Substitutions at the interface of a nanobody with 6-phospho-3-hexuloisomerase

A glycine in a short loop between a helix and a strand of the target, 6-phospho-3-hexuloisomerase, offered its backbone as a hydrogen-bonding partner. A nanobody modelled against this site was varied step by step, each time starting from the best design so far, the current lead. All structures and outcomes came from computational prediction and may not match real binding.

Target sequence: MIKKTGKEIINKVASIINDLDEEQVDTFVDEIVKSRTIFVIGAGRSGLVARAFAMRLMHLGFSVYVVGDTVTPSLRPGDLLVAISGSGETASVVSSIITAREHKARVIAITGQEESTVAKGAGVFVKIQTVVRKEKKDRDYTANQLSGATATLTPLGTVFELSSLIFCDSVIAELMKIMGTTESEMKRQHANIE

Starting nanobody: QVQLVESGGGLVQPGGRLRLSCAASGFPLIVHYMQWYRQSPGTERELVAAIGVLGSSTDYGDSVKGRFTISRDNAKTTVYLEMNSLKPEDTATYYCSALYGNREYWGRGTQVTVSS

In silico complex, binder last:
């Protein structure tokens, strides 16, 4: 059962990564490369993904802050807010986007919902679609009532967060190529920070 | 030891040109974001220009846009500020700044004086 469940999760994540919009991904990476200081935000498990991403960015020498940690500097023009929200309606994330725009900072997001407040507020986002919408048809009525939300082998947020984490690590690998940074150099920078 | 060293400042007549350089050394990795600031006595330090790691992303203060150009040579770890059509109002100490690992590093500055 564990091996079967794990394989199913891997297959869902692989499908989500394969379906990423290349233009959205390219724009997301470009915004990071252009930024002065990067601020990351997410709530709950998405907050853990944001923190993991921040750590990786710091290993590359970026200036990075996690919103809600210690004394955080004010956002300025040229700064970038990276928002992670599966629903795209997380109140703290929406509030941070509003603040970032008031300070003329740039905003990018990772979200599962393109019609969400987060997606609209950011303008630039990568859609990680974890919910497969099936048309209701004149099929087996019982099957229709059971709803496809029986992705109950894992919480919906877990697939979004796993996909987001893998996407973020893939962004780091791409940034390493763009910046010409080797893994050995990253490890040395990590030790200097600690 | 991390160090930023500005050069190329001096006295120039109105309408003249100068090229400032900022040599960065001692950083373990390439510096992703470099900036030029300037300050006149009795004023706050103001942003002149900024440049990202690839050299294609630039930003300029309103008062210098169209006259100044920032560029970088990552092989030499050096950032440049080409200053054209200089005005007396451009007279200031120009500082190079680097953002690296949540720290902001500053050079000692180079004086630019625009006077007849």
């Amino acid at each position: 059962m564990i091996k079967k469940t794990g394989k199913e999760i891997i297959n869902k994540v692989a499908s989500i990564i394969n379906d990423l919009d290349e233009e959205q991904v390219d724009t997301f990476v470009d915004e990071i490369v252009k930024s002065r200081t990067i601020f990351v935000i997410g709530a709950g498990r998405s907050g853990l993904v944001a923190r993991a991403f921040a750590m990786r960015l710091m290993h590359l020498g970026f200036s990075v802050y996690v919103v809600g940690d210690t004394v955080t500097p004010s956002l300025r023009p040229g700064d970038l807010l990276v928002a992670i929200s599966g629903s795209g309606e997380t109140a703290s994330v929406v509030s941070s986007i509003i603040t970032a725009r008031e300070h003329k900072a740039r905003v990018i997001a990772i979200t599962g919902q393109e019609e969400s407040t987060v997606a609209k507020g950011a303008g630039v986002f990568v859609k990680i679609q974890t919910v497969v919408r099936k048309e209701k048809k004149d099929r087996d009525y019982t099957a229709n009532q059971l709803s496809g939300a029986t992705a109950t082998l894992t919480p919906l947020g877990t697939v979004f967060e796993l996909s987001s984490l893998i996407f973020c690590d893939s962004v780091i690998a791409e940034l390493m190529k763009i910046m010409g940074t080797t893994e050995s150099e990253m490890k040395r920078q990590h030790a200097n920070i600690e | 030891q991390v160090q930023l060293v500005e050069s190329g400042g001096g006295l120039v007549q109105p309408g003249g040109r100068l090229r400032l350089s900022c040599a960065a050394s001692g950083f373990p990795l390439i510096v992703h974001y470099m900036q030029w600031y300037r300050q006149s006595p009795g004023t706050e330090r103001e942003l002149v220009a900024a440049i990202g790691v690839l050299g294609s992303s630039t930003d300029y203060g309103d008062s210098v846009k169209g006259r100044f150009t920032i560029s970088r040579d990552n092989a030499k770890t050096t950032v440049y500020l080409e200053m054209n059509s200089l005005k007396p109002e451009d007279t200031a100490t120009y500082y190079c700044s680097a953002l690296y690992g949540n720290r902001e590093y500053w050079g000692r500055g180079t004086q630019v004086t625009v006077s007849s």

Numbering ran sequentially along each chain, without an antibody scheme. All substitutions were made in the binder.

The first step was P28I+G101F. P28 in CDR1 grazed target Q189, while G101 in CDR3 formed a backbone hydrogen bond with the target's loop glycine, G61. As long as this pair was included, the binder was predicted to underperform the starting design. No reliable pose emerged; phenylalanine may have crowded the paired backbones.

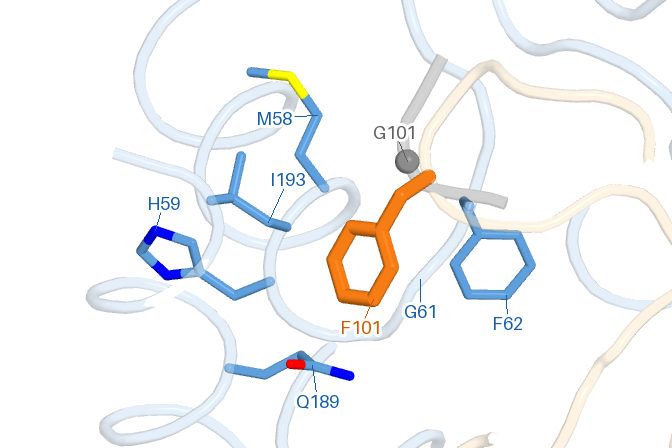
G101F near target M58, G61 and F62, with the old side chain gray, the new one orange and target residues blue. Dashes in these pictures mark polar contacts in a single prediction; only those that persist from model to model count as bonds in the text.

Y33T+E104W replaced a CDR1 tyrosine lying against target S35 and R36, and a CDR3 glutamate at the edge of R36. When both were made, predicted binding went down. The binder could not be placed with confidence, and the loss of either the ring or the negative charge beside the arginine could have mattered.

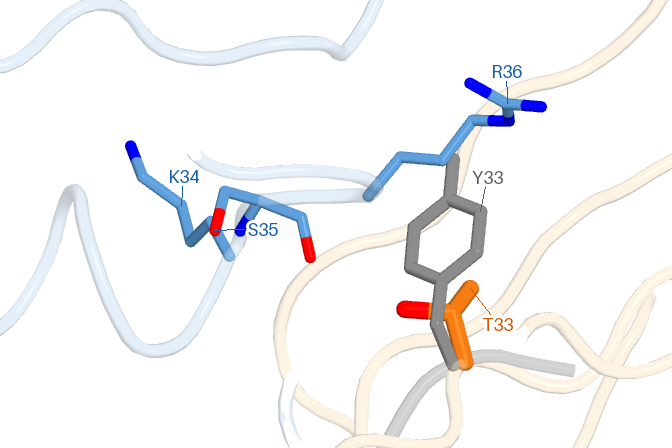
Y33T, overlaid on the earlier pose, beside target K34, S35 and R36.

H32Y+S57D altered a CDR1 histidine resting on target F62 and a CDR2 serine against target K34. On assessment, the variant was predicted to bind less well than the current lead. Its pose was uncertain, leaving the cause unexplained.

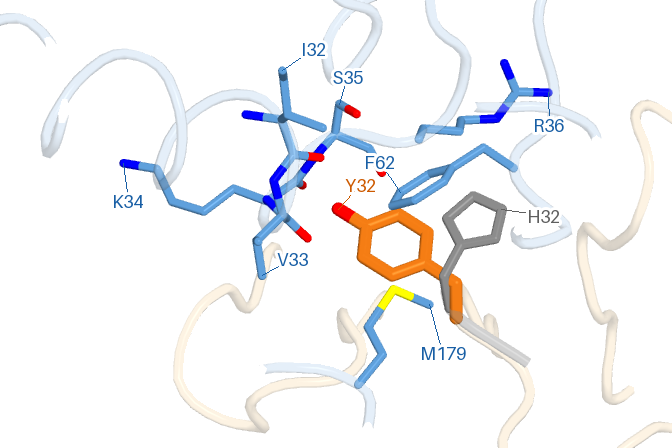
H32Y, overlaid on the earlier pose, near target S35, R36 and F62.

L29Y changed a CDR1 leucine that lay against target L60 and T181. With it in place, predicted binding rose sharply, and the variant became the current lead. Y29 kept the contact with L60 and reached target M179, suggesting that the larger ring better spanned these hydrophobic side chains on separate helices.

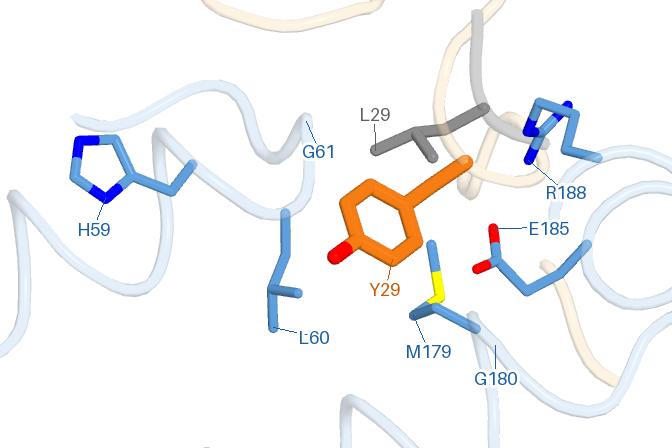
L29Y among target L60, M179 and G180.

Y29R+N102D replaced that tyrosine along with CDR3 N102, which hydrogen-bonded to target S63 and the V64 backbone and leaned on Y65. As long as it carried both, the binder was expected to fall far short of the current lead. No dependable pose was found. Arginine probably suited the hydrophobic patch poorly, and aspartate lacks the hydrogen-bond donor of the asparagine side chain.

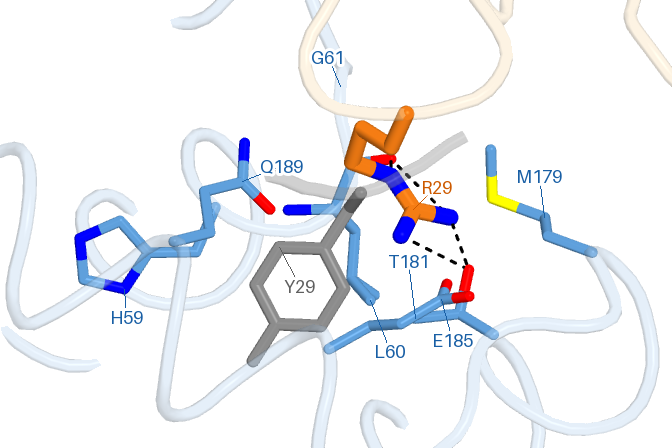
Y29R near target L60, M179 and E185.

In H32Y+S57W, the outgoing histidine contacted target F62 and hydrogen-bonded to the backbone of target R36, while the serine only brushed target K34. When these substitutions were made, modelled binding dropped steeply, with no trustworthy pose. Both variants containing H32Y had lost ground, hinting that tyrosine was too large there, although it was never tried alone.

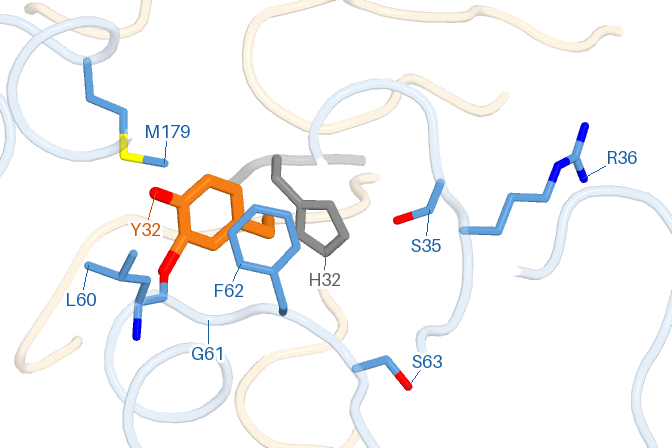
H32Y beside target S35, R36 and F62.

G101T+N102F changed both the glycine paired with target G61 and the asparagine bonded to the target strand at S63 and V64. Once assessed, the binder was predicted to trail the current lead by a wide margin. Its placement was unresolved. Phenylalanine could not supply the amide's hydrogen bonds, and branched threonine may have strained the loop.

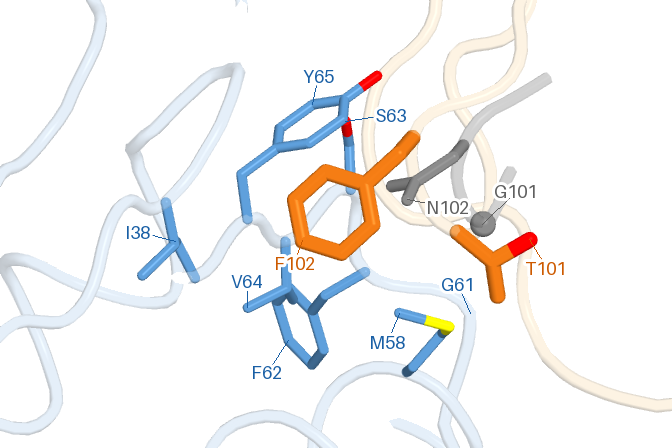
G101T+N102F, overlaid on the earlier pose, along target G61, S63, V64 and Y65.

L99V shortened a CDR3 leucine that rested against target R36 and S63. With valine in place, computed binding fell sharply. V99 only skimmed target R36, G61 and S63, so the extra reach of leucine appeared necessary for close packing.

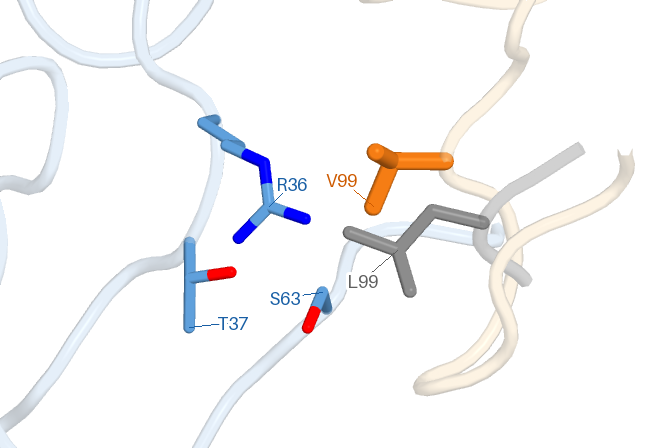
L99V beside target R36, T37 and S63.

Y33F+L54I removed the hydroxyl from the tyrosine on target S35 and R36 and reshaped a CDR2 leucine in light contact with target V33 and I178. As long as both were present, the binder was expected to underperform the current lead. I54 settled against target V33, while F33 kept R36 but lost S35. The hydroxyl may therefore have been useful, though its effect was not isolated.

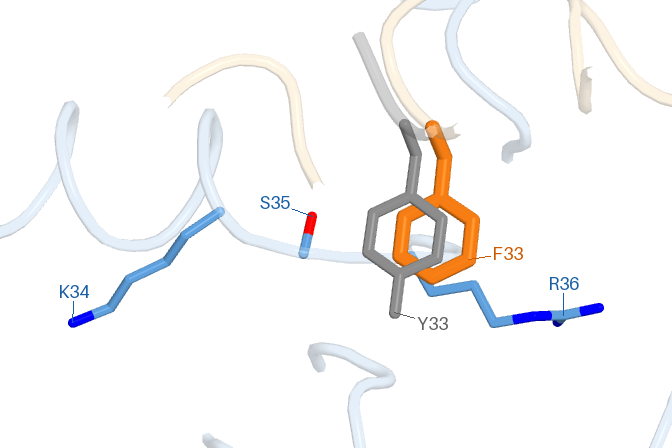
Y33F beside target K34, S35 and R36.

Y100E exchanged the CDR3 tyrosine covering target G61 for glutamate. When this was done, predicted binding went down markedly, and no pose could be assigned with confidence. A flat ring can lie closely over the exposed backbone of a glycine, whereas a carboxylate would probably be costly to bury there.

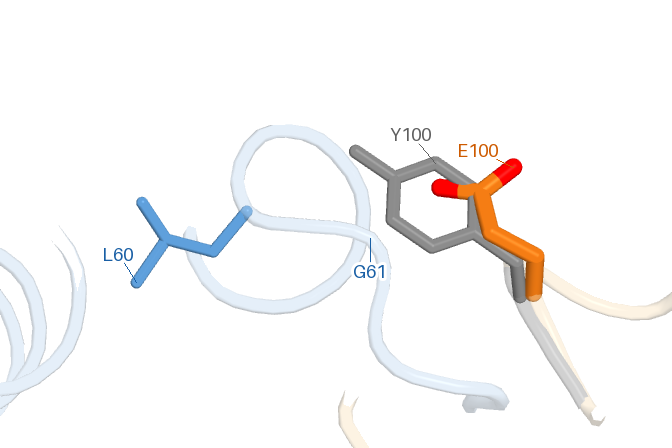
Y100E next to target L60 and G61.

I30M lengthened a CDR1 residue that lay against target T182. On assessment, the binder was predicted to underperform the current lead. M30 contacted target M186 instead, and its flexible chain may have braced the loop less well than isoleucine did.

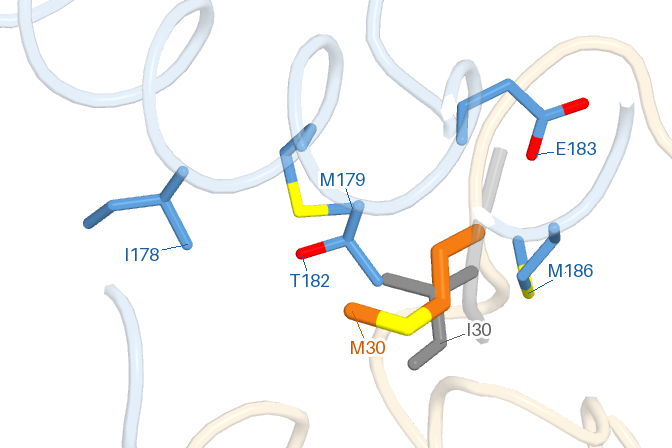
I30M near target M179, T182 and M186.

P28K+G101S replaced a proline that now had no stable target contact and the glycine bonded to target G61. With the pair in place, predicted binding rose, and both substitutions were carried forward. S101 kept the backbone bond and added a hydrogen bond to the backbone of target M58, while K28 grazed target T182. Elsewhere, binder N102 gained packing against target S63 as L99 lost it, and I30 lost its packing against target T182. The serine's added bond was a plausible cause, but could not be separated from the change at position 28.

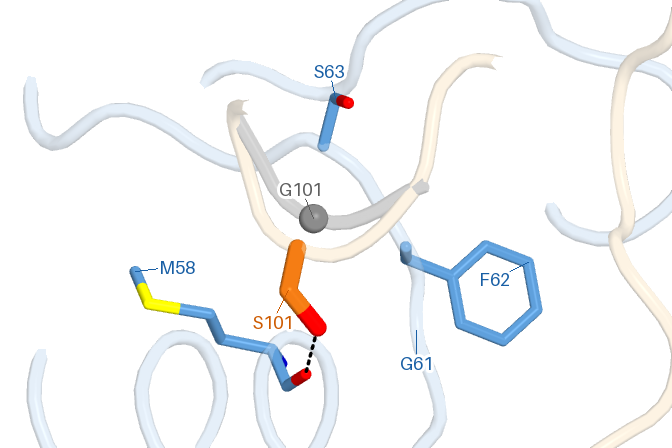
G101S among target M58, G61, F62 and S63.

Y33E put an acid in place of the ring lying on target S35 and R36. As long as it was included, the binder was predicted to do far worse than the current lead. No reliable pose was obtained. Although glutamate can pair with arginine, this site seemed to prefer an aromatic face along R36.

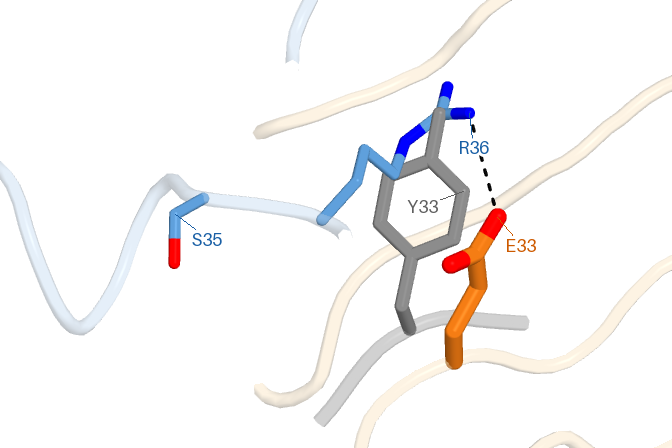
Y33E beside target S35 and R36.

Y29G removed the side chain bridging target L60 and M179. When it was made, expected binding went down steeply and the pose became uncertain. Together with the leucine and arginine variants, this suggested a need for a large, uncharged side chain, though glycine may also have loosened CDR1.

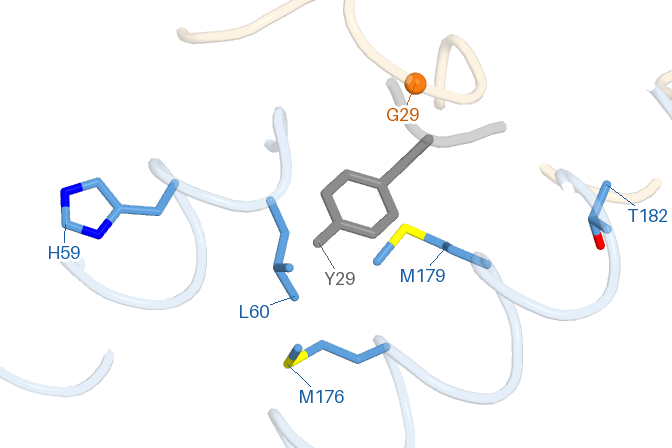
Y29G near target H59, L60 and M179.

Y33N+S101R changed the tyrosine against target S35 and R36 and the serine bonded to target M58 and G61. Once assessed, the variant was predicted to bind far more weakly than the current lead. It had no dependable pose; the missing ring, the bulky arginine or both may have been responsible.

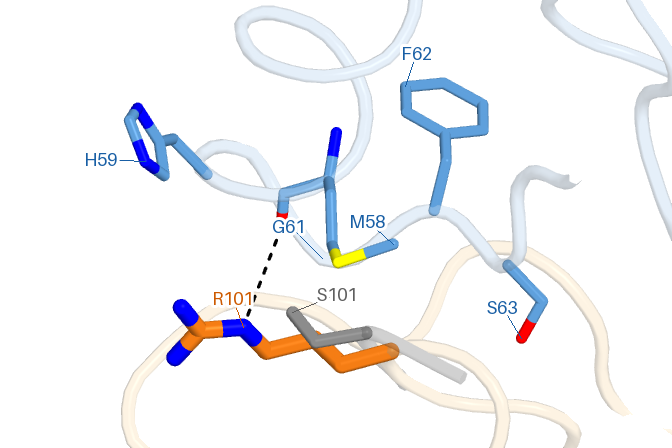
S101R near target M58, H59 and G61.

G52S added a small side chain to a CDR2 position that only brushed target V33. With it in place, modelled binding rose, and the variant became the current lead. S52 sat against target K34, a gain that apparently outweighed the loss of packing between binder L54 and target V33.

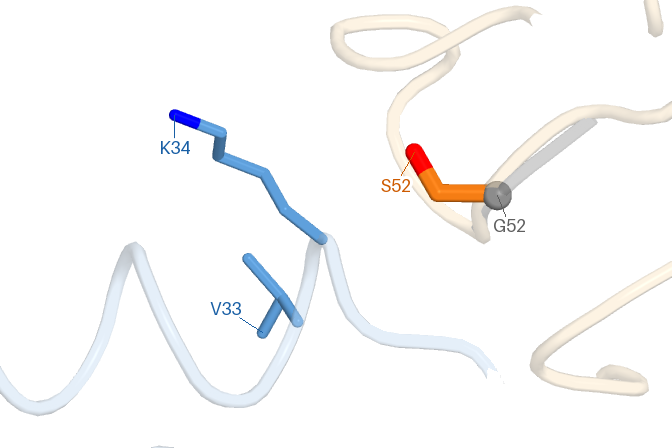
G52S beside target V33 and K34.

S52G+S101K removed the serine against target K34 and replaced the one bonded to target M58 and G61. As long as both were included, the binder was expected to lag far behind the current lead. G52 again only grazed target V33. K101 kept the G61 backbone bond and lay against target M58, H59 and G61, but the hydrogen bond to M58 disappeared, as did a backbone bond between binder I30 and target M179. The drop exceeded the earlier gain from G52S, suggesting that lysine also carried a cost despite its added contacts.

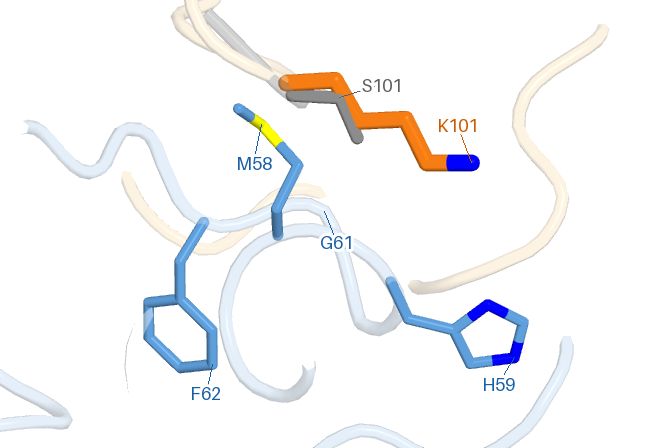
S101K among target M58, H59, G61 and F62.

The best design overall carried P28K+L29Y+G52S+G101S. It was predicted to bind far better than the starting nanobody, with a confidently modelled interface.

Final nanobody: QVQLVESGGGLVQPGGRLRLSCAASGFKYIVHYMQWYRQSPGTERELVAAISVLGSSTDYGDSVKGRFTISRDNAKTTVYLEMNSLKPEDTATYYCSALYSNREYWGRGTQVTVSS

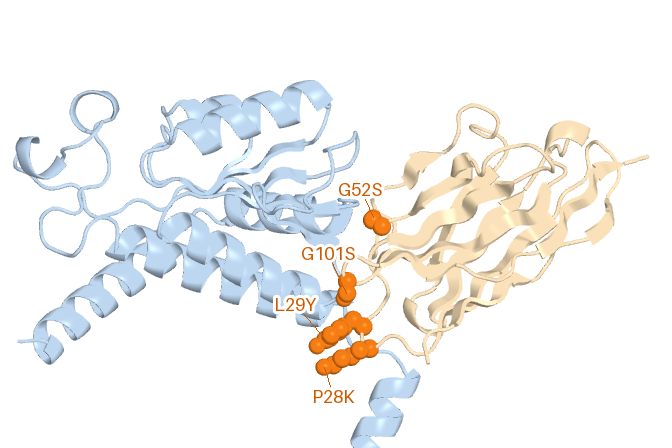
The final complex, with the target pale blue, the binder pale orange and side chains that differ from the start as orange spheres.

The predictions favored a binder that engaged this target with all three loops. In CDR1, they favored a large aromatic at position 29 across target L60 and M179, the clearest single gain, along with isoleucine at 30 against M179, histidine at 32 against F62, and tyrosine at 33 along S35 and R36. K28 met target T182 and E185 in the final model, though its own contribution was not isolated. In CDR2, serine was preferred to glycine at 52, beside target K34. In CDR3, the favored residues were leucine at 99 to reach target R36, tyrosine at 100 over G61, a small hydrogen-bonding serine at 101 for the M58 and G61 backbones, and asparagine at 102 along the strand from S63 to Y65.

The predictions disfavored trading the binder's interface tyrosines for charged or small residues and shortening L99. On the weaker evidence of paired substitutions, they also argued against enlarging H32, replacing the N102 amide, or placing anything larger than serine at position 101.